# Fitting a two-helix minibinder to a PadR domain

The target was a protein containing the N-terminal domain of a PadR transcription regulator. Its binding site combined a helical surface, rich in glycine and tyrosine, with a neighbouring pair of strands and the loop between them.

Target sequence: MATDRRASWLKGVLDLLVLSCLTEGESYGYAIAHTLDAAGLGHIKGGTLYPVLNRLEEAGLVRAEFRAAERGPGRRYYRLTDEGRATLRHQSAQWETFQDSVRRVLTTPGGER

Starting binder, 66 residues: MSEEARRAARELRRVRRRSARSYRRYEREIREAGSKEERDAVKQAFADRFMEYEKKIDELEKAARR

Co-folded model of the target and the binder:
């Protein structure tokens, strides 16, 4: 069966990508999903995204704040903590090294080294 | 403000009220959950609904400004 591999590949990196979406300021679930979709990573459902946000909050990497709208409840906004920023920097560097290794294998067929 | 913007503003108020009612139910269910597993199930049950509300509110806020 031909499947969209993006969902499978995202499982290993989604936490990092969500942290990265928060680098320029606070955001909320739909806005994060929209940013990732616009980057070509596919549609991410709330049932996939909110467990990531909950996990990051439980780990102390993001802080959530509920803000009221003009009427009714507002949105739950997330922002990076200091630990979240440090984790983002560290894991981004690790991911770049991992990406380089994967690229080398994919672009050097037959194991040439 | 255009007639389209006025219509969007009215719909925005309606969607926000529905979202508020859903969020109050969510908060009650979270409070009443007796374990992490039960809280996670409540979060999962409401996750897509809240994202759809956020999307619709974003769209209507933009339309109401026109």
């Amino acid at each position: 069966m031909a499947t969209d591999r993006r969902a499978s590949w995202l499982k290993g990196v989604l936490d990092l990508l969500v942290l990265s979406c928060l680098t320029e300021g606070e955001s909320y679930g739909y806005a994060i999903a929209h940013t990732l979709d616009a980057a070509g990573l596919g549609h991410i459902k709330g049932g996939t995204l909110y467990p990531v946000l909950n996990r990051l909050e439980e780990a102390g990497l993001v802080r959530a704040e509920f803000r009221a709208a003009e009427r009714g409840p507002g949105r739950r906004y997330y922002r990076l903590t200091d630990e979240g920023r440090a984790t983002l920097r560290h894991q981004s560097a690790q991911w770049e090294t991992f990406q380089d290794s994967v690229r080398r294998v994919l672009t050097t067929p037959g194991g040439e080294r | 403000m255009s007639e389209e913007a006025r219509r969007a503003a009215r719909e925005l108020r309606r969607v926000r009220r529905r979202s508020a009612r859903s969020y109050r139910r969510y908060e009650r269910e979270i409070r009443e959950a007796g374990s992490k597993e039960e809280r996670d199930a409540v979060k999962q049950a409401f996750a897509d609904r809240f994202m759809e509300y956020e999307k619709k509110i974003d769209e209507l806020e933009k339309a109401a400004r026109r």

The binder's first helix lay against the target's Phe66 and the loop beyond it, while its second ran past the target's Glu58, Gly47, Tyr50, Tyr30 and Arg75. Every structure and outcome here came from a prediction model, and none was measured in a lab. Each round mutated the parent sequence, the best binder up to that point.

## The glycines beside the second helix

Round 1 introduced Asp48Glu, and the predicted complex appeared more stable than the parent's. Glutamate kept aspartate's hydrogen bonds to the backbone of the target's Gly46 and Gly47 and added packing on Gly46. Glycine leaves backbone exposed, and the longer side chain may have fitted against it more comfortably. Glu48 was carried forward.

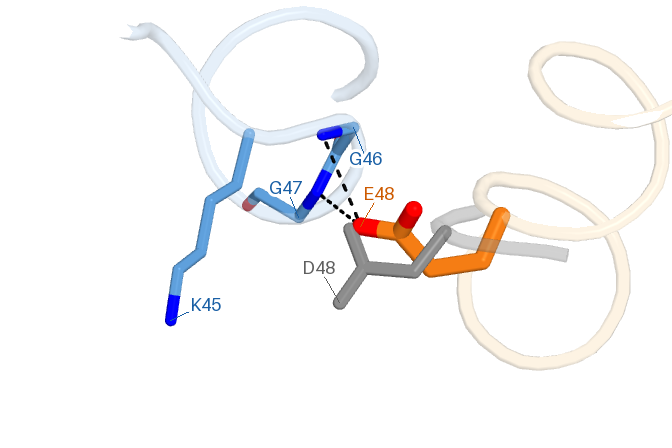
Asp48Glu beside the target's Lys45, Gly46 and Gly47, with the old side chain in gray, the new one in orange and target residues in blue. Each close-up shows one of several predicted models, with close polar atoms joined by dashes; the text goes by what most predictions agree on, which may be fewer bonds.

In round 2, Gln44Leu was predicted to be strongly affinity-reducing. Leucine packed on the target's Gly47 and Pro51, where glutamine had no steady contact. However, the binder's Arg16 and Ser19 lost hydrogen bonds to the target backbone, suggesting a cost far from the mutation. The parent stayed.

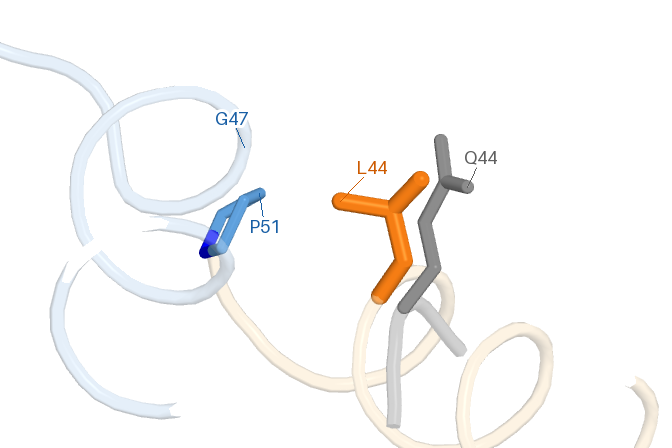
Gln44Leu with the target's Gly47 and Pro51.

## The strands and their loop

Round 3's Tyr23Phe + Ile57His variant was modelled as a much weaker binder, with no reliable docking. Tyr23 had packed on the target's Phe66 and Arg76 and hydrogen-bonded to the latter, while Ile57 rested on target Gly74. Either the missing hydroxyl or the polar ring could have been responsible.

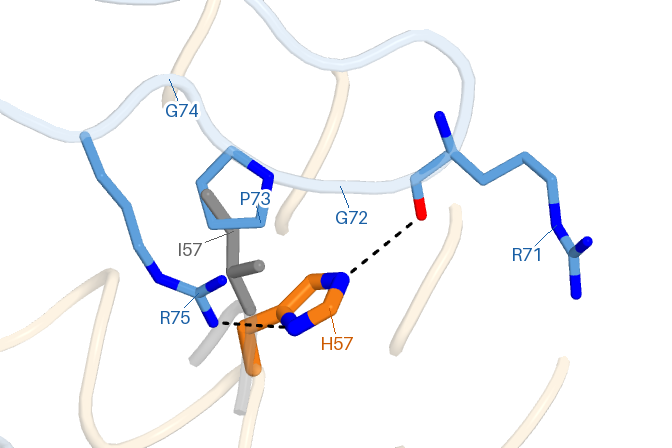
Ile57His with the target's Arg71 through Arg75.

With Tyr23Ile + Ile57Tyr in round 4, the computed complex looked far less stable. Tyr57 gained packing and backbone hydrogen bonds along the target loop, but Ile23 no longer reached target Arg76, and the binder's Glu54 lost its bond to target Gly29. The new contacts apparently did not make up for the disturbance.

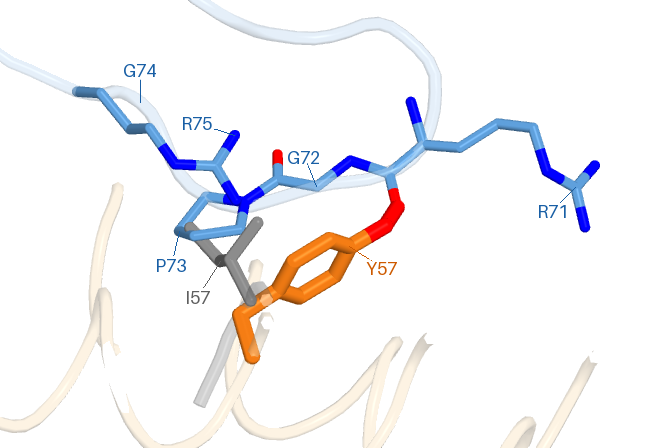
Ile57Tyr with the target's Arg71 through Arg75.

Round 5, Tyr23Trp + Glu38Asp + Lys43Arg, was predicted to be about affinity-neutral. Tryptophan kept the packing on the target's Phe66 and Arg76 and reached its Tyr50, but lost the hydrogen bond. Arg43 preserved lysine's salt bridge to target Glu58, and position 38 had no steady contact either way. The parent was retained.

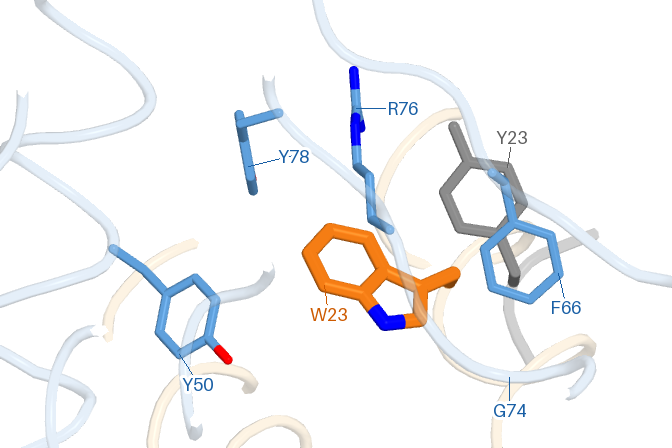
Tyr23Trp with the target's Tyr50, Phe66 and Arg76.

Round 6 brought Ala20Glu + Arg25Glu + Tyr26Met, seemingly a stronger binder in the model. Alanine had only grazed the target's Phe66 and Ala68, whereas Glu20 packed on both and on Ala69, whose backbone it also hydrogen-bonded. Glu25 and Met26 made no steady contacts, so Glu20 was the likeliest contributor, though it was not tested alone. All three joined the parent.

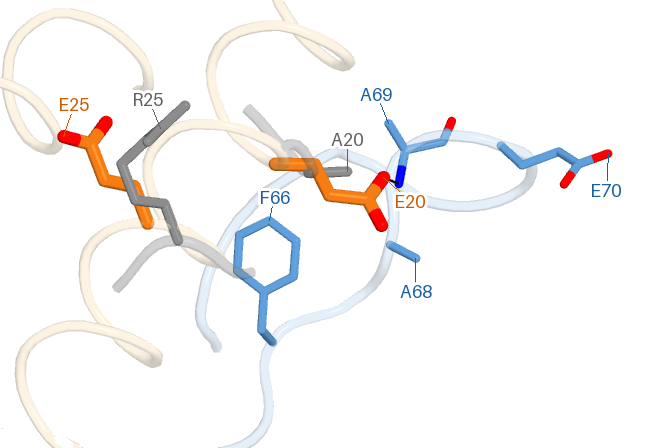
Ala20Glu and Arg25Glu with the target's Phe66, Ala68, Ala69 and Glu70.

## Around the target's tyrosines

Carrying Ala47Val + Phe50Arg in round 7, the complex was predicted to be far less stable, and the model could not place the binder with confidence. The binder's Ala47 had packed on target Tyr50, which its Phe50 just brushed. A branched side chain may have crowded that spot, or the new charge may have suited it poorly.

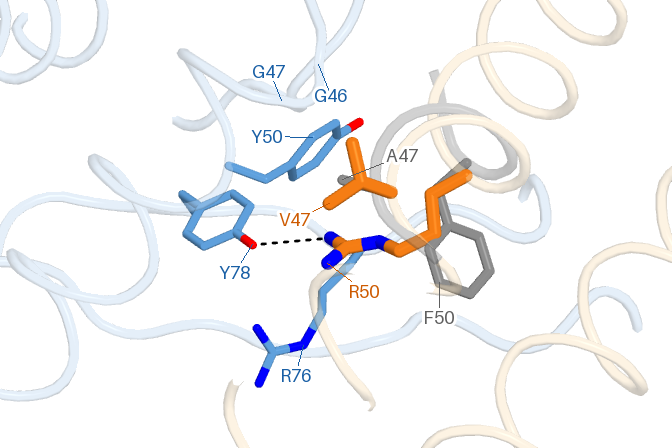
Ala47Val and Phe50Arg with the target's Gly46, Gly47, Tyr50 and Arg76.

In round 8, Tyr23Asp + Met51Leu + Glu61Tyr sharply reduced predicted affinity and left no dependable pose. The mutations removed an aromatic ring from target Phe66, a salt bridge from target Arg75, and a flexible methionine nestled among the target's Tyr30, Ala33, Leu49 and Tyr50. Any of these could have mattered.

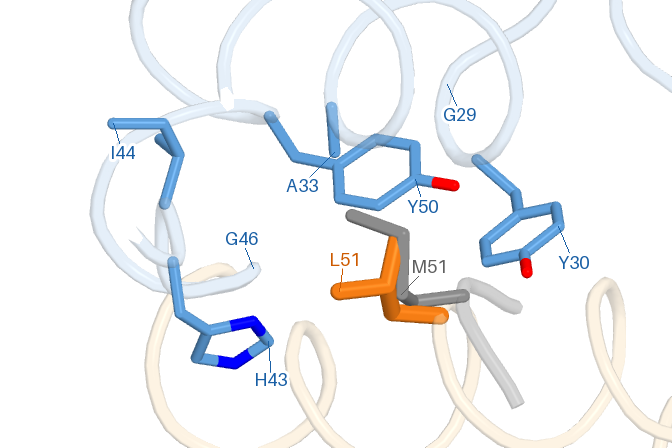
Met51Leu with the target's Tyr30, Ala33, Gly46 and Tyr50.

## Along the loop's edges

The Tyr53Leu + Ile57Met variant of round 9 was modelled as a stronger binder. Position 53 had no steady target contact before or after. Met57 packed on target Arg75, which isoleucine had only skimmed, perhaps because an unbranched chain could lie along the arginine's hydrocarbon stem. Both mutations were kept.

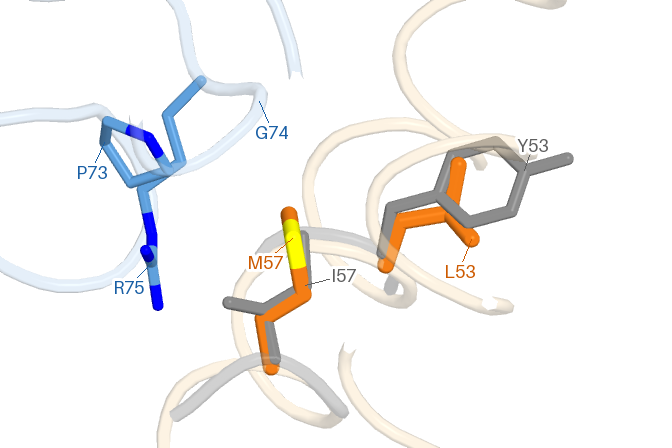
Ile57Met and Tyr53Leu with the target's Pro73, Gly74 and Arg75.

With Glu20Asp + Met57Val in round 10, the modelled complex appeared much less stable. Valine still packed on target Arg75, but Asp20 lost glutamate's hold on the target's Phe66, Ala68 and Ala69. It was probably too short to reach.

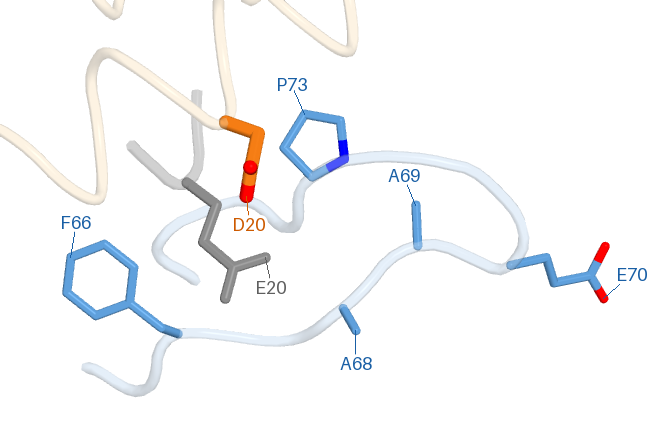
Glu20Asp with the target's Phe66, Ala68 and Ala69.

Round 11, Ser22Ala + Gln44Leu + Asp58Ala, was predicted to enhance affinity. Ala22, like serine, made no steady contact. Leu44 packed on target Gly47 without glutamine's backbone hydrogen bond, and Ala58 kept packing on target Tyr30 while giving up a bond to Tyr28. The binder's Phe50 also settled against target Tyr50.

These contacts did not readily explain the gain, although alanine does favor helices. Since Gln44Leu alone had fared badly in round 2, its effect may have depended on the surrounding sequence. All three mutations were carried forward.

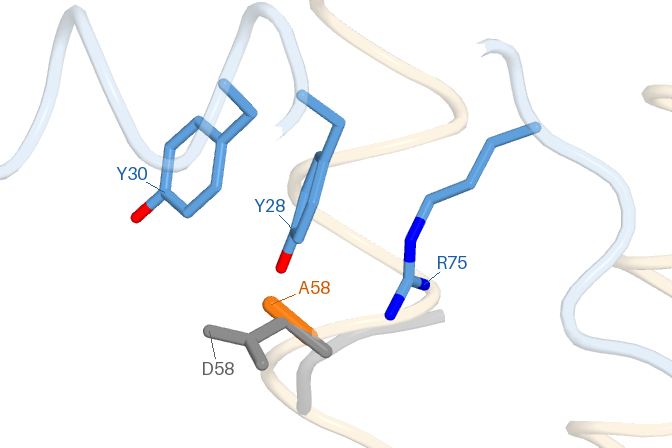
Asp58Ala with the target's Tyr28, Tyr30 and Arg75.

Round 12's Arg16Leu + Arg17Leu + Glu20Ile variant seemed a weaker binder in the prediction. Leu16 still packed on target Pro73, while Leu17 lost a glancing contact with target Ala69. Ile20 covered the target's Phe66 and Ala68 but could not hydrogen-bond to Ala69, a plausible cost.

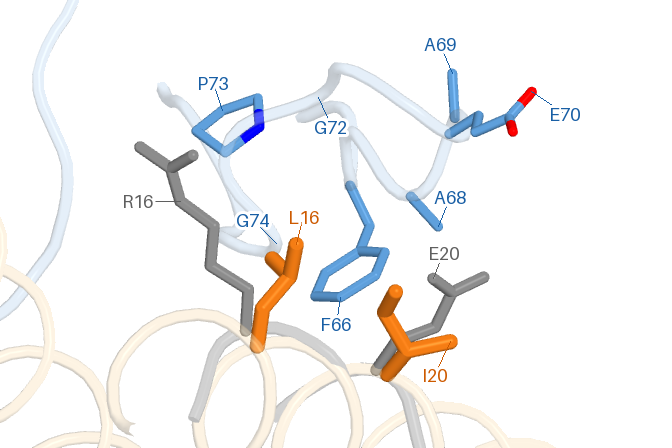
Glu20Ile and Arg16Leu with the target's Phe66, Ala68, Ala69 and Pro73.

## The backbone at target Gly29 and Tyr30

Carrying Glu20Leu + Glu54Trp in round 13, the predicted complex looked far less stable and had no trustworthy pose. The binder's Glu54 had hydrogen-bonded to the backbone of the target's Gly29 and Tyr30 and to its Tyr50. Tryptophan could hardly reproduce that arrangement, and leucine could not replace Glu20's bond to target Ala69.

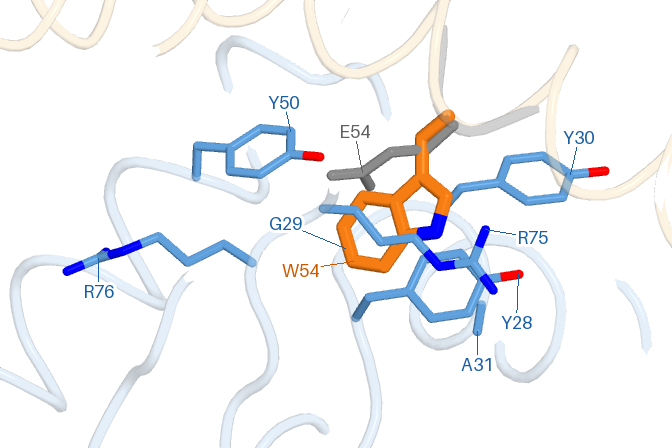
Glu54Trp, laid onto the parent's pose, with the target's Gly29, Tyr30 and Tyr50.

In round 14, Glu54Val alone was predicted to be strongly affinity-reducing, again without confident docking. This isolated the position's importance. Exposed backbone NH groups at the start of a helix make good partners for a carboxylate, and valine's side chain had nothing to offer them.

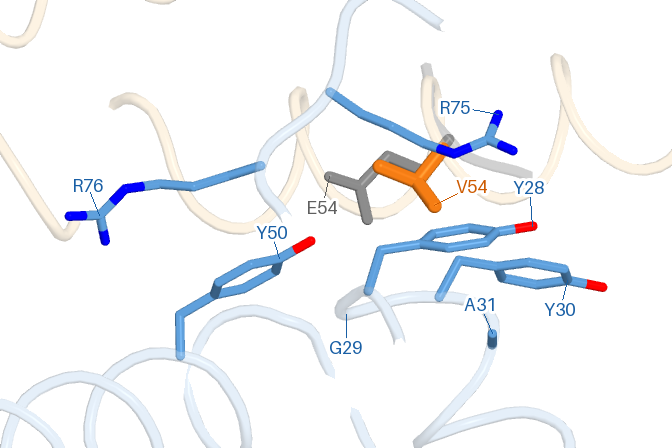
Valine in place of Glu54, laid onto the parent's pose, with the target's Gly29, Tyr30 and Tyr50.

Round 15 gave Arg17Phe + Lys43His + Glu54Gln, modelled as a weaker binder. Phe17 gained packing on the target's Ala69 and Glu70, and His43 on its Asn54. Gln54 kept glutamate's hydrogen bonds, which may be why the pose survived. Losing the charge could have weakened those bonds, but the other mutations might equally have been responsible.

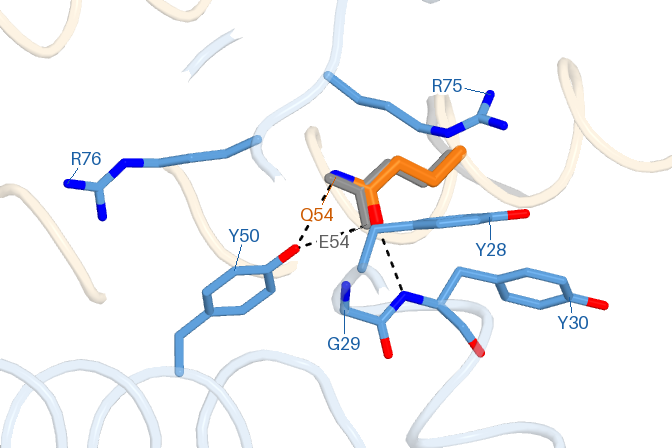
Glu54Gln with the target's Tyr28, Gly29, Tyr30, Tyr50 and Arg75.

With Asp40Lys + Glu54Asp + Lys55Leu in round 16, the computed complex appeared far less stable, and its pose was uncertain. Lys40 might have relieved repulsion from target Glu58, but Leu55 replaced a lysine packed on target Tyr30. Asp54 kept the charge and may simply have lacked the reach.

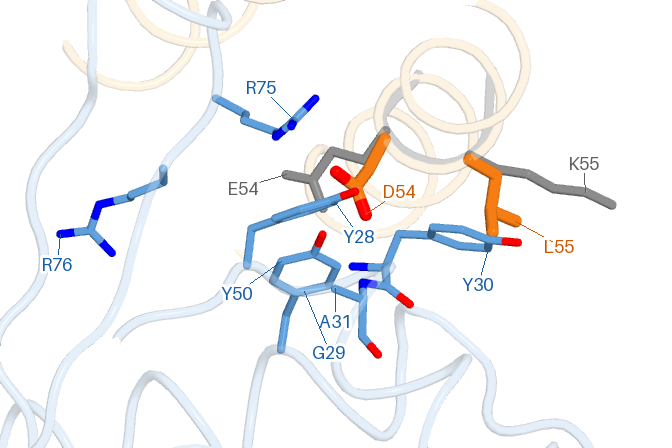
Glu54Asp and Lys55Leu, laid onto the parent's pose, with the target's Gly29, Tyr30 and Tyr50.

## The flanks of the site

Round 17, Glu20Asn + Met57His, greatly reduced predicted affinity, with no convincing placement. Asparagine was shorter than the glutamate that had reached target Ala69, and histidine replaced methionine's packing on target Arg75. Their effects could not be separated here.

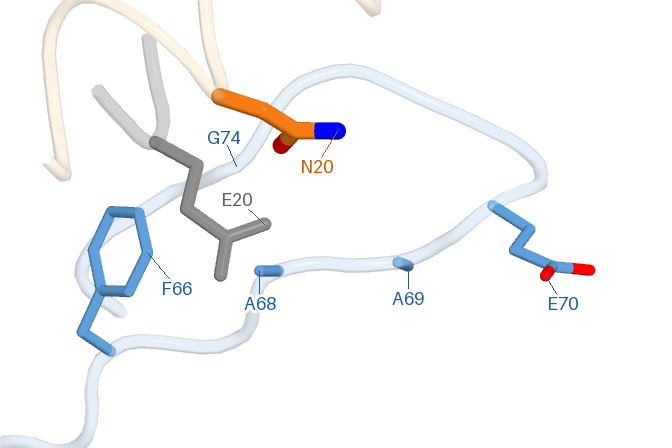
Glu20Asn with the target's Phe66, Ala68 and Ala69.

The Arg17His + Lys36Gln + Glu48Met variant of round 18 was modelled as a weaker binder. His17 gained packing on target Ala69, but Gln36 lost the salt bridge to target Glu58, and Met48 lost the bonds to the target's Gly46 and Gly47. Those polar losses probably outweighed the packing.

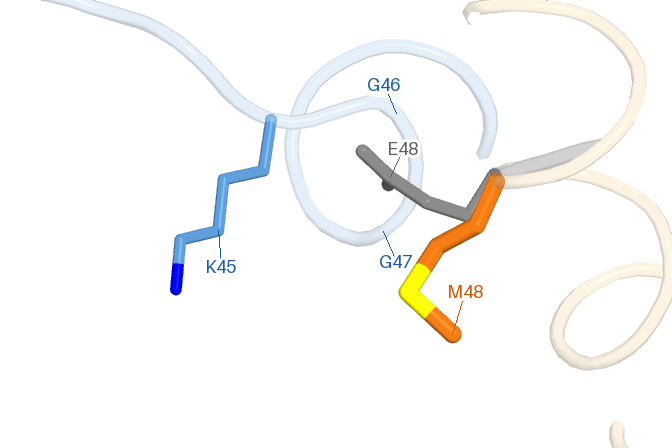
Glu48Met with the target's Lys45, Gly46 and Gly47.

Carrying Met57His alone in round 19, the predicted complex appeared far less stable and could not be docked reliably. A rigid, polar ring apparently made a poor substitute for methionine against target Arg75. Histidine here may also have been enough to account for rounds 3 and 17.

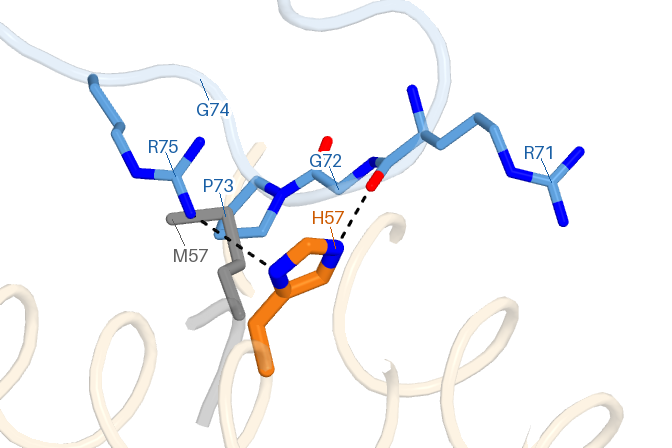
Met57His with the target's Arg71 through Arg75.

## What the target wants

The best design was the parent from round 11, which had a confidently modelled interface and was predicted to bind far better than the starting sequence. It carried Ala20Glu + Ser22Ala + Arg25Glu + Tyr26Met + Gln44Leu + Asp48Glu + Tyr53Leu + Ile57Met + Asp58Ala.

Final sequence: MSEEARRAARELRRVRRRSERAYREMEREIREAGSKEERDAVKLAFAERFMELEKKMAELEKAARR

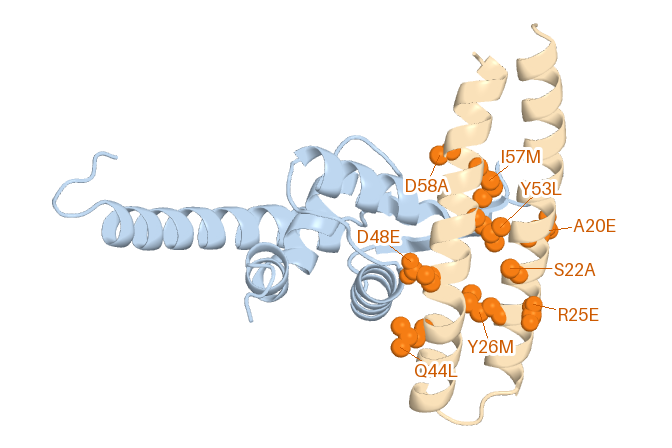
The final complex, with the target in pale blue, the binder in pale orange and side chains that differ from the start as orange spheres.

The predictions favored glutamates long enough to reach exposed target backbone: binder position 54 at Gly29 and Tyr30, position 48 at Gly46 and Gly47, and position 20 at Ala69. Single mutations supported the first two, while the case for Glu20 rested on combined changes.

Around these, the favored binder had a large aromatic at 23 against target Phe66, a small residue at 47 beside target Tyr50, and flexible methionines at 51, between the target's Tyr30 and Tyr50, and at 57, along its Arg75. The binder's Lys36 and Glu61 supplied salt bridges at either end. Most of these preferences were likewise inferred from grouped mutations.

The predictions argued against shortening the three glutamates or making them hydrophobic, against histidine at 57, and against adding local packing at the expense of backbone hydrogen bonds elsewhere.